Fitting a nanobody to an ArsR family regulator

How does a protein grip a surface that is greasy in one spot and charged in the next? The site considered here, on an ArsR family transcriptional regulator from Burkholderiales, mixes hydrocarbon side chains with acids, bases and exposed backbone. Covering the greasy parts is usually favorable, but any polar group buried along the way needs a partner to replace the water it loses.

The target sequence is: MALFANFTAMKRDQMLMEAILGKLLEAPEPELNVIGVAQRLNAEQAAIRHHLHLLQDKGWVTVSESGFWRLTNTGHDYLEGTPEQGISLKSLG

The starting nanobody is: EVQLQASGGGLVQAGGSLRLSCAASRSLDASYLMGWYRQAPGKQRELVASILYNGSTYYPDSVKGRFAISRDNAENTVYLQMNSLKPEDTAVYYCNTLMFRGRSFWGQGTQVTVSS

In silico complex, binder last:
């Protein structure tokens, strides 16, 4: 009998949320669509779309009618108040 | 700024194995993704393995089951174990990292040559 566990397709991934915020901050343009974010993170579009909506629920990102996402002021404040290493990353101090 | 040093390439007979190493100048804790790519003469660079911050791995069908990527955070090193090598695996192999915040960085290539 093959063992498999397939769930938590809606699982929240805090590190992926940090990566998405990072790419929106550092993109050459202030806005990216789902395809652009997914391409930059080498990630599935469905996962990126899901996490963008989770970030939107926090008020940290917003989307245009054209499907382009950007950081809100609250999203910028979060990133400015959270050191790059503050979410489980360690530096080579 | 991250500097990456790839090594471990060489000449090997078909069916043989090699292990490539990619040493990073900084902690891998800041790396969202580490990847191995290869480029044969006249071809586009292609991804052959990647590993995410959470340990998830990806391989294209051309190498799945033969190649294995791993990382050692204590050594700041990413490895590519290549088994059952074929002449079509001949290429320059490059490692890269994509940071959580910041750009990607690429290492110098290491030549892998598989003779029949």
């Amino acid at each position: 009998m093959a063992l498999f566990a397939n769930f938590t397709a809606m699982k929240r991934d805090q590190m992926l949320m940090e990566a998405i915020l990072g790419k929106l901050l550092e993109a050459p343009e202030p806005e990216l669509n789902v395809i652009g974010v997914a391409q930059r993170l080498n990630a599935e579009q469905a996962a990126i779309r899901h996490h963008l909506h989770l970030l939107q629920d926090k008020g940290w990102v917003t989307v245009s009618e054209s499907g382009f996402w950007r950081l809100t002021n609250t999203g910028h404040d979060y990133l400015e108040g959270t050191p790059e290493q503050g979410i489980s990353l360690k530096s080579l101090g | 700024e991250v500097q990456l040093q790839a090594s471990g390439g060489g000449l090997v007979q078909a069916g043989g194995s090699l292990r490539l190493s990619c040493a990073a100048s900084r902690s891998l804790d800041a790396s969202y993704l580490m990847g191995w790519y290869r480029q044969a003469p006249g071809k586009q660079r292609e991804l052959v393995a990647s590993i995410l911050y959470n340990g998830s791995t990806y391989y294209p069908d051309s190498v799945k089951g033969r190649f294995a990527i791993s990382r050692d955070n204590a050594e700041n090193t990413v490895y590519l174990q290549m088994n059952s090598l074929k002449p079509e695996d001949t290429a320059v192999y490059y490692c890269n990292t994509l940071m959580f915040r910041g750009r990607s960085f690429w290492g110098q290539g290491t030549q892998v040559t598989v003779s029949s």

Structures and outcomes here are all computed, so the effects on binding, however believable, remain predictions. Residues are numbered sequentially along each chain, without an antibody scheme. Mutations are always in the binder, and each variant is built on and compared with the current lead, initially the starting nanobody.

What does L28I/L98I do? It is predicted to weaken binding. L28, in the binder's CDR1 loop, has no lasting contact, while L98 in CDR3 rests against the target's K23. Isoleucine branches closer to the backbone and may fit less well, but the variant has no reliable pose in which to check.

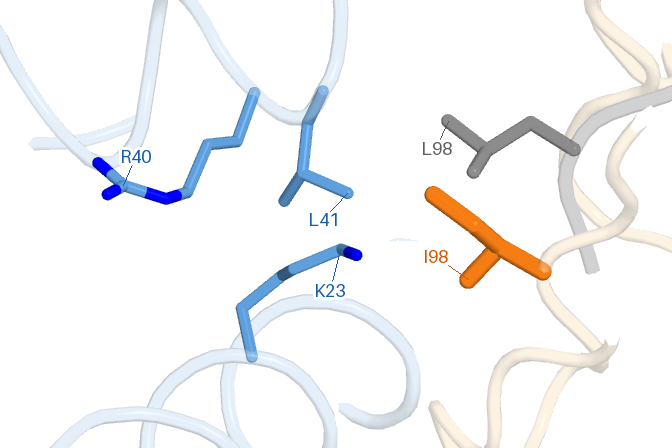
L98I near the target's K23, R40 and L41, with the old side chain gray, the new one orange and target residues blue. These views use one predicted model apiece and draw its polar contacts as dashes; the text goes by what most predictions agree on, which may be fewer bonds.

How does Y32I/R101Y fare? It is far less likely to bind, by the model. Y32 in CDR1 covers the target's A19 and L41 and hydrogen bonds to the L41 backbone. R101 in CDR3 forms a salt bridge with target E18 and hydrogen bonds to the T82 backbone. No convincing pose emerges, plausibly because isoleucine lacks the hydroxyl and tyrosine lacks the charge.

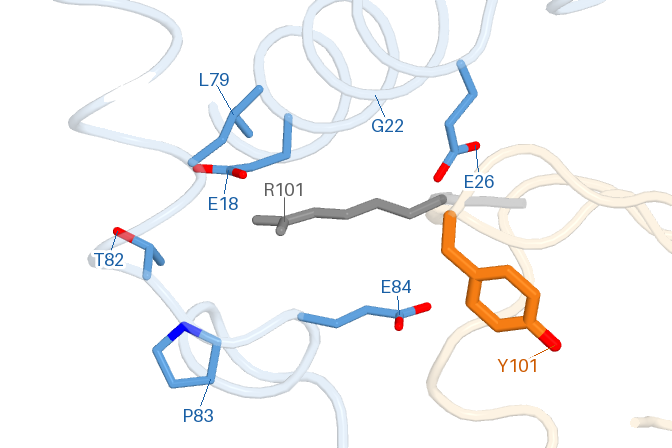
R101Y laid onto the earlier pose, near target E18, T82 and E84.

What about D29S/T57I/M99T/S104D? The modelled interface improves, and this becomes the current lead. In CDR3, T99 gives up methionine's backbone hydrogen bond to target K23 and brushes E84, while D104 comes just within reach of K23, an opposite charge. S29 in CDR1 loses a faint contact with target L89, and position 57 in CDR2 stays out of contact. The pose shifts, bringing binder R103 against target E26 as G102 loses its bond there. No single mutation can be credited.

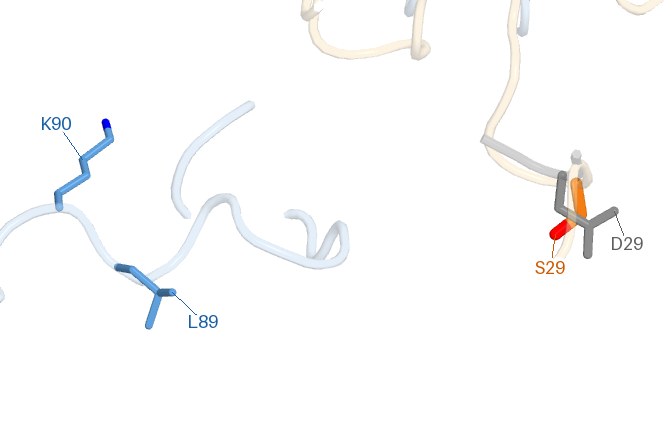
D29S near target L89 and K90.

Does S31L/L52A change anything? It is predicted to strengthen binding and is carried forward. Position 31 in CDR1 has no stable contact either way, and alanine at 52 in CDR2 loses a light touch on target L41 and N42. The benefit may be indirect: the pose moves again, binder R26 forms a salt bridge with target E84, and R101 gains a hydrogen bond to the target's L79 backbone.

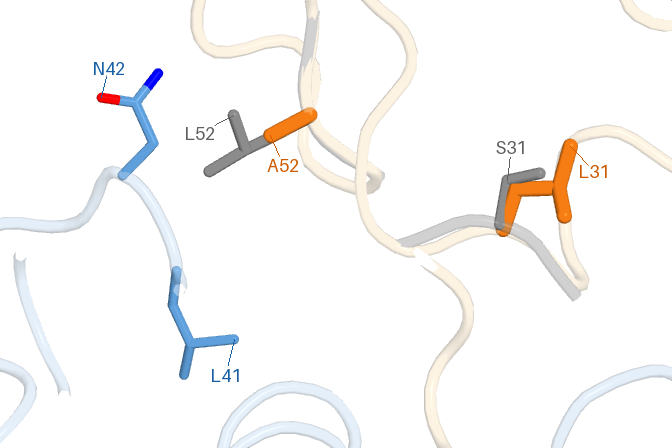
L52A and S31L, with target L41 and N42.

What happens with Y32M/S50V? The modelled interface deteriorates sharply. In the current lead, Y32 also lies against target L16, and S50 in CDR2 hydrogen bonds to target N42. Methionine and valine are greasy but have no hydroxyl for the polar partners, which may be why the model cannot place this variant with confidence.

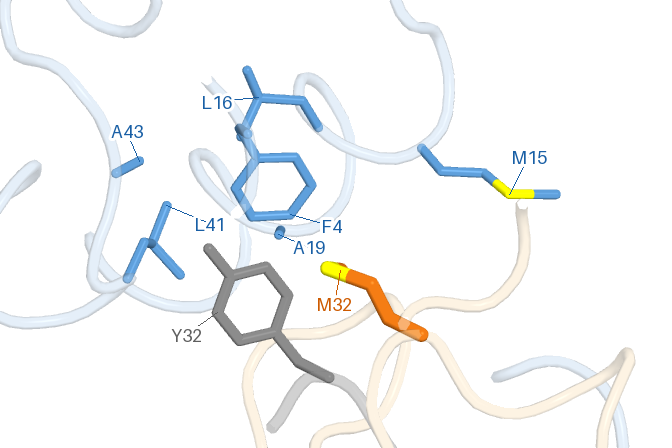
Y32M among target L16, A19 and L41.

And S50Y/T99H? Binding is predicted to weaken greatly, leaving no dependable pose. Tyrosine keeps a hydroxyl but holds it much farther out than serine, perhaps overshooting target N42. Histidine also adds bulk where T99 only grazes target E84, so either change could be responsible.

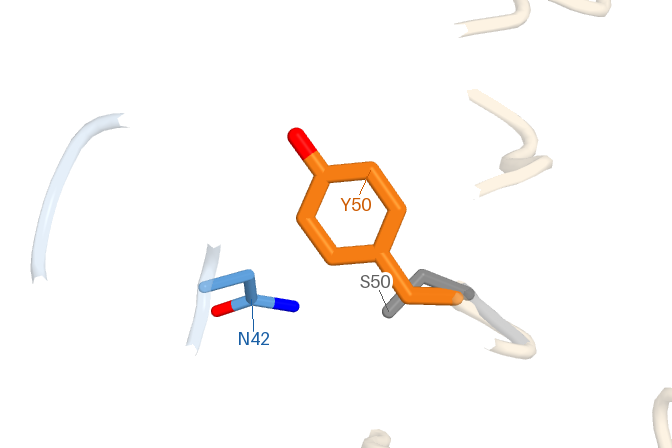
S50Y laid onto the earlier pose, beside target N42.

Where does Y32T/S50D lead? By the model, to a nanobody much less likely to bind, with no settled pose. Both replacements can hydrogen bond, but threonine is probably too short to cover the target's hydrophobic patch and reach the L41 backbone. Aspartate puts a charge where neutral serine meets N42.

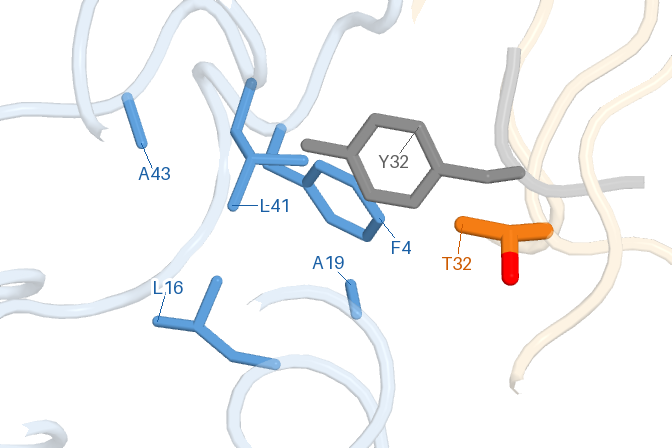
Y32T near target L16, A19 and L41.

What comes of Y32Q/L98R/F100D/R101K? A large predicted weakening of binding, and no trustworthy pose. Polar or charged groups replace Y32, L98 (now against target L41) and F100, the CDR3 ring lying on target M15, A19 and Q85. That probably sacrifices much of the hydrophobic contact. Lysine keeps R101's charge but lacks the broad guanidinium group that can serve several acceptors at once.

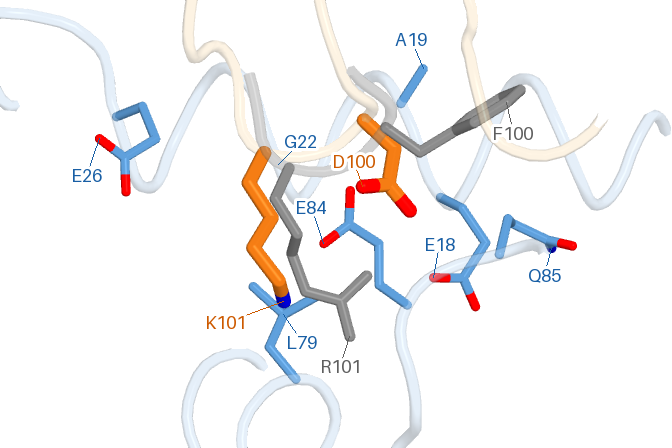
R101K and F100D laid onto the earlier pose, near target E18, A19, L79 and E84.

How does the model judge L33S/G102K? As far less likely to bind. L33 in CDR1 only skims target L41 and N42, while G102 in CDR3 hydrogen bonds to target K23 through its backbone. Lysine could crowd that approach or repel K23, though the pose is too uncertain to say.

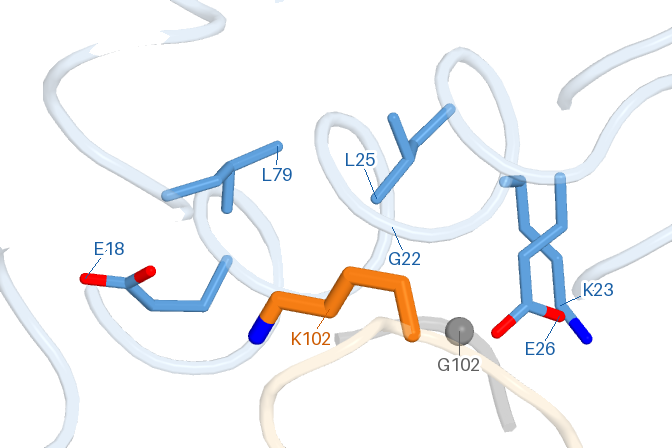
G102K near target G22, K23 and E26.

What is the effect of R101Y/G102R? The modelled interface deteriorates severely, with no clear placement. Arginine effectively moves one position along the loop, and this does not appear to replace its bonds to target E18, L79 and T82. The flexibility of glycine is lost as well.

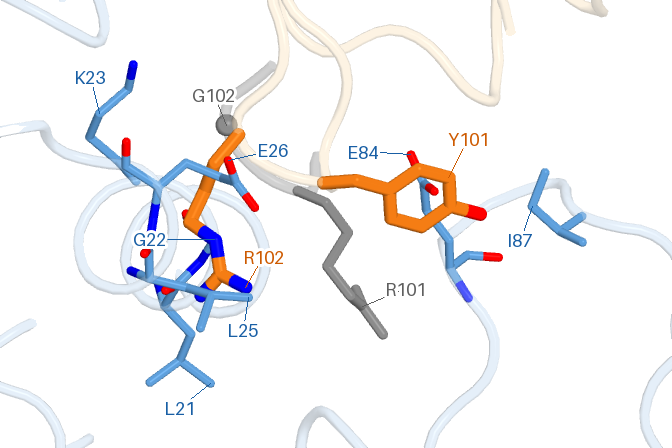
R101Y and G102R laid onto the earlier pose, near target K23, E26 and E84.

What if the pair is F100R/R101H? Predicted binding is again much weaker, and the pose unresolved. Arginine now puts a charge where phenylalanine covers target M15 and A19. Histidine, shorter and mostly neutral, is an unlikely substitute in the salt bridge with E18.

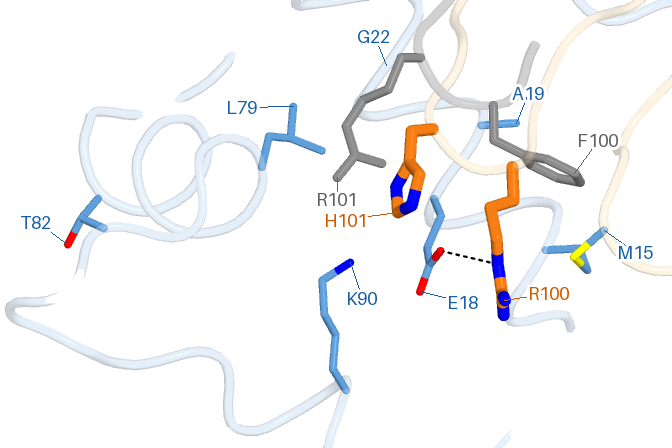
R101H and F100R near target M15, E18, A19 and T82.

How does A52L/Y58N compare? It is more likely to bind, by the model, and becomes the current lead. The restored leucine sits against target N42, while CDR2 position 58 gives up tyrosine's marginal contact with that residue. Leucine may pack better in this setting, which suggests that the earlier gain need not have come from alanine. In this lead, binder T99 hydrogen bonds to target E84, R101 also reaches the P83 backbone, and L98 lies on K23.

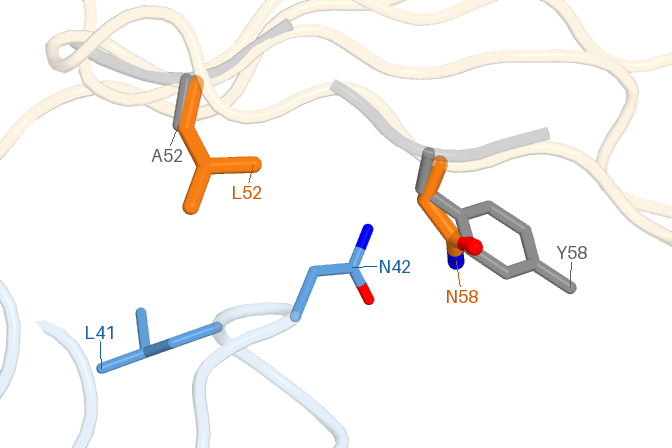
A52L and Y58N, with target L41 and N42.

What does F100S/R101T bring? It is predicted to weaken binding drastically. These small polar side chains offer neither a ring for target M15 and A19 nor a long, charged arm for E18 and the nearby backbone. The model finds no firm pose.

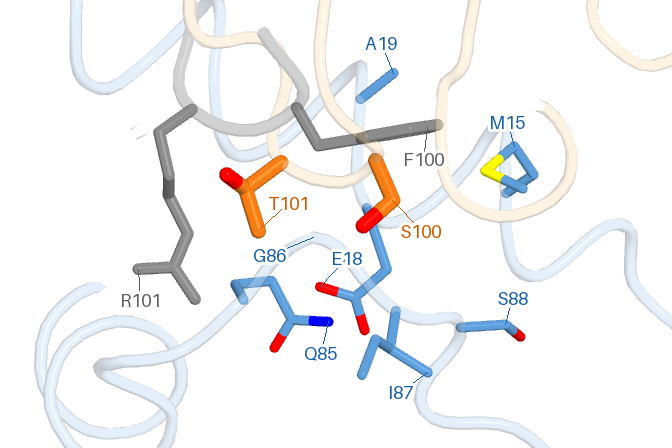
R101T and F100S near target M15, E18, A19 and Q85.

And what of L98Q/F100Y? The modelled interface deteriorates. Q98 trades packing on target K23 for a hydrogen bond to the R40 backbone. Y100 keeps M15 and A19 but meets E18 and I87 in place of Q85, and binder R101 loses its bond to the L79 backbone. The new hydrogen bond apparently does not repay the rearrangement.

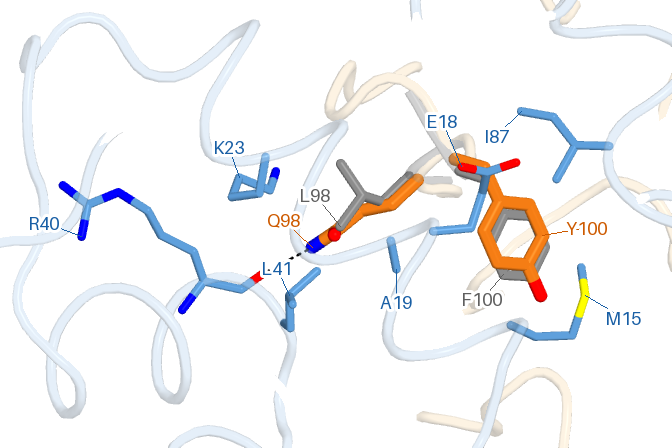
F100Y and L98Q among target M15, A19, K23 and R40.

Which way does T99S/F100K go? The variant is less likely to bind, by the model. S99 preserves the hydrogen bond to target E84. K100 lies against E18 and makes backbone hydrogen bonds to A19 and E84, but the ring's packing on M15, A19 and Q85 is gone. Binder R101 gains contacts with target E18, T82 and E84 while losing its L79 backbone bond. Added polar contacts seem a poor exchange for hydrophobic cover here.

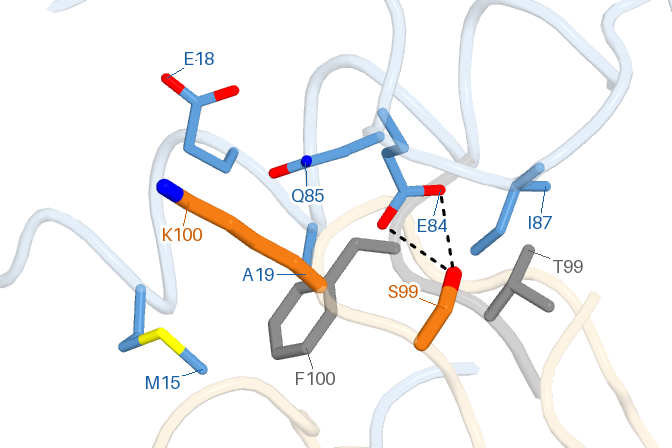
F100K and T99S near target M15, E18, A19 and E84.

What follows from Y32F/L33E/S56N/T99A? Binding is predicted to be far weaker, with no credible pose. The hydroxyls that bond to the target's L41 backbone and E84 both disappear, and glutamate brings a charge near greasy L41. S56 in CDR2 has no persistent contact to lose.

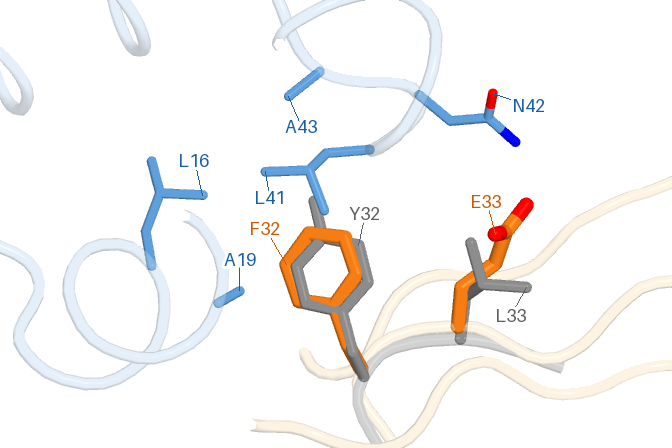
Y32F and L33E laid onto the earlier pose, near target A19, L41 and N42.

How about L28I/Y32F/L33A/S56N? The modelled interface deteriorates greatly, though a pose remains. F32 still covers target L16, A19 and L41 but cannot hydrogen bond to the L41 backbone. A33 loses contact, binder S50 lets go of N42, and L98 moves from K23 to L41. Positions 28 and 56 stay out of contact. This suggests that tyrosine's hydroxyl matters beyond its ring, although the other mutations may share the cost.

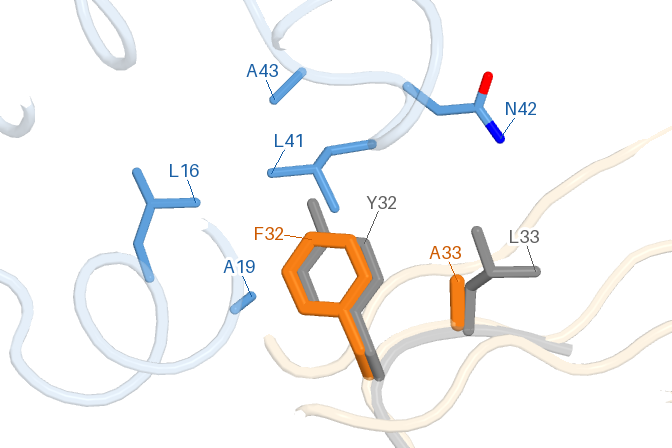
Y32F and L33A near target L16, A19, L41 and N42.

What does the model make of Y53T/G102E? It rates binding as much less likely and gives no reliable pose. Y53 in CDR2 hydrogen bonds to target D13 and lies across D13 and M15, a reach threonine probably cannot match. Glutamate at 102 might attract target K23, but it also adds bulk and approaches acidic E26.

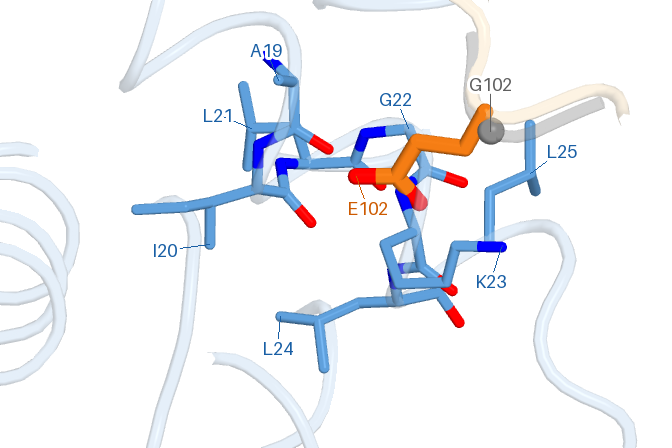
G102E laid onto the earlier pose, near target A19, G22 and K23.

What results from F100L/G102F? A steep predicted weakening of binding. L100 retains target M15 and A19, exchanging Q85 for E18 and I87. F102 spreads over A19, K23, E26 and L41, but glycine's backbone bond to K23 is lost, as is the packing of binder L98 on K23 and R103 on E26. Despite some new contacts from T99 and R101, the ring appears to displace useful interactions.

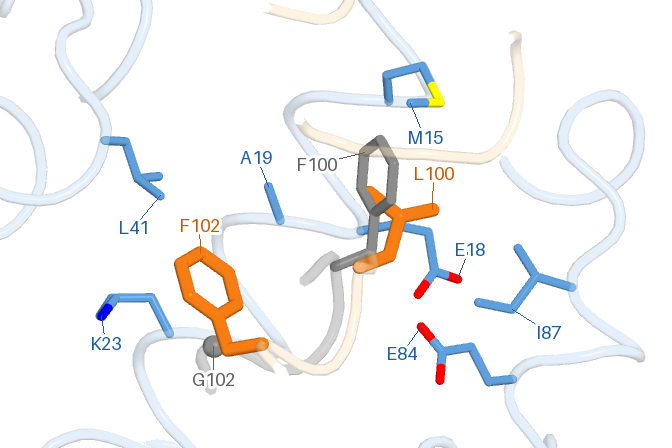
F100L and G102F among target M15, A19, K23 and L41.

The best design overall is the lead produced by A52L/Y58N, which differs from the start by D29S/S31L/T57I/Y58N/M99T/S104D. By the model it is far more likely to bind than the starting nanobody, although confidence in its interface is only moderate.

Its sequence is: EVQLQASGGGLVQAGGSLRLSCAASRSLSALYLMGWYRQAPGKQRELVASILYNGSINYPDSVKGRFAISRDNAENTVYLQMNSLKPEDTAVYYCNTLTFRGRDFWGQGTQVTVSS

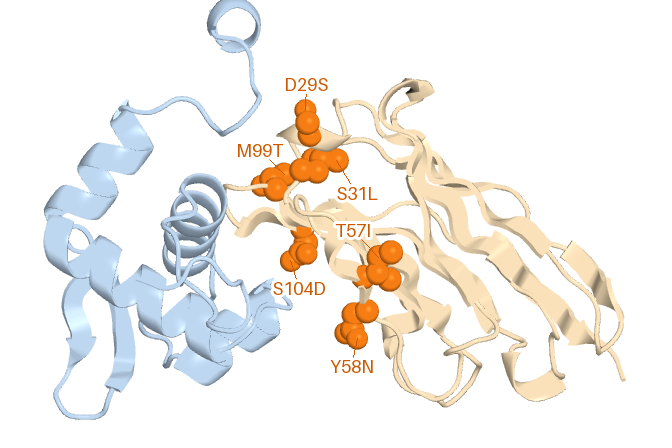
The final complex, with the target pale blue, the binder pale orange and side chains that differ from the start as orange spheres.

So what does this target want? Because the mutations come in groups, each preference is an inference. The predictions favor tyrosines at binder positions 32 and 53, pairing ring packing with hydrogen bonds to the target's L41 backbone and D13. They favor phenylalanine at 100 over M15 and A19, and arginine at 101 for E18 and the backbone of L79, T82 and P83. Around this core, they favor serine at 50 and leucine at 52 for N42, leucine at 98 and glycine at 102 for K23, and a small hydroxyl side chain at 99 for E84.

The predictions argue against shrinking or charging the aromatic positions, dropping the hydroxyl at 32, replacing R101, or adding bulk at 50 or 102. The modelled gains come from changes around the edge of the interface that leave its central side chains intact.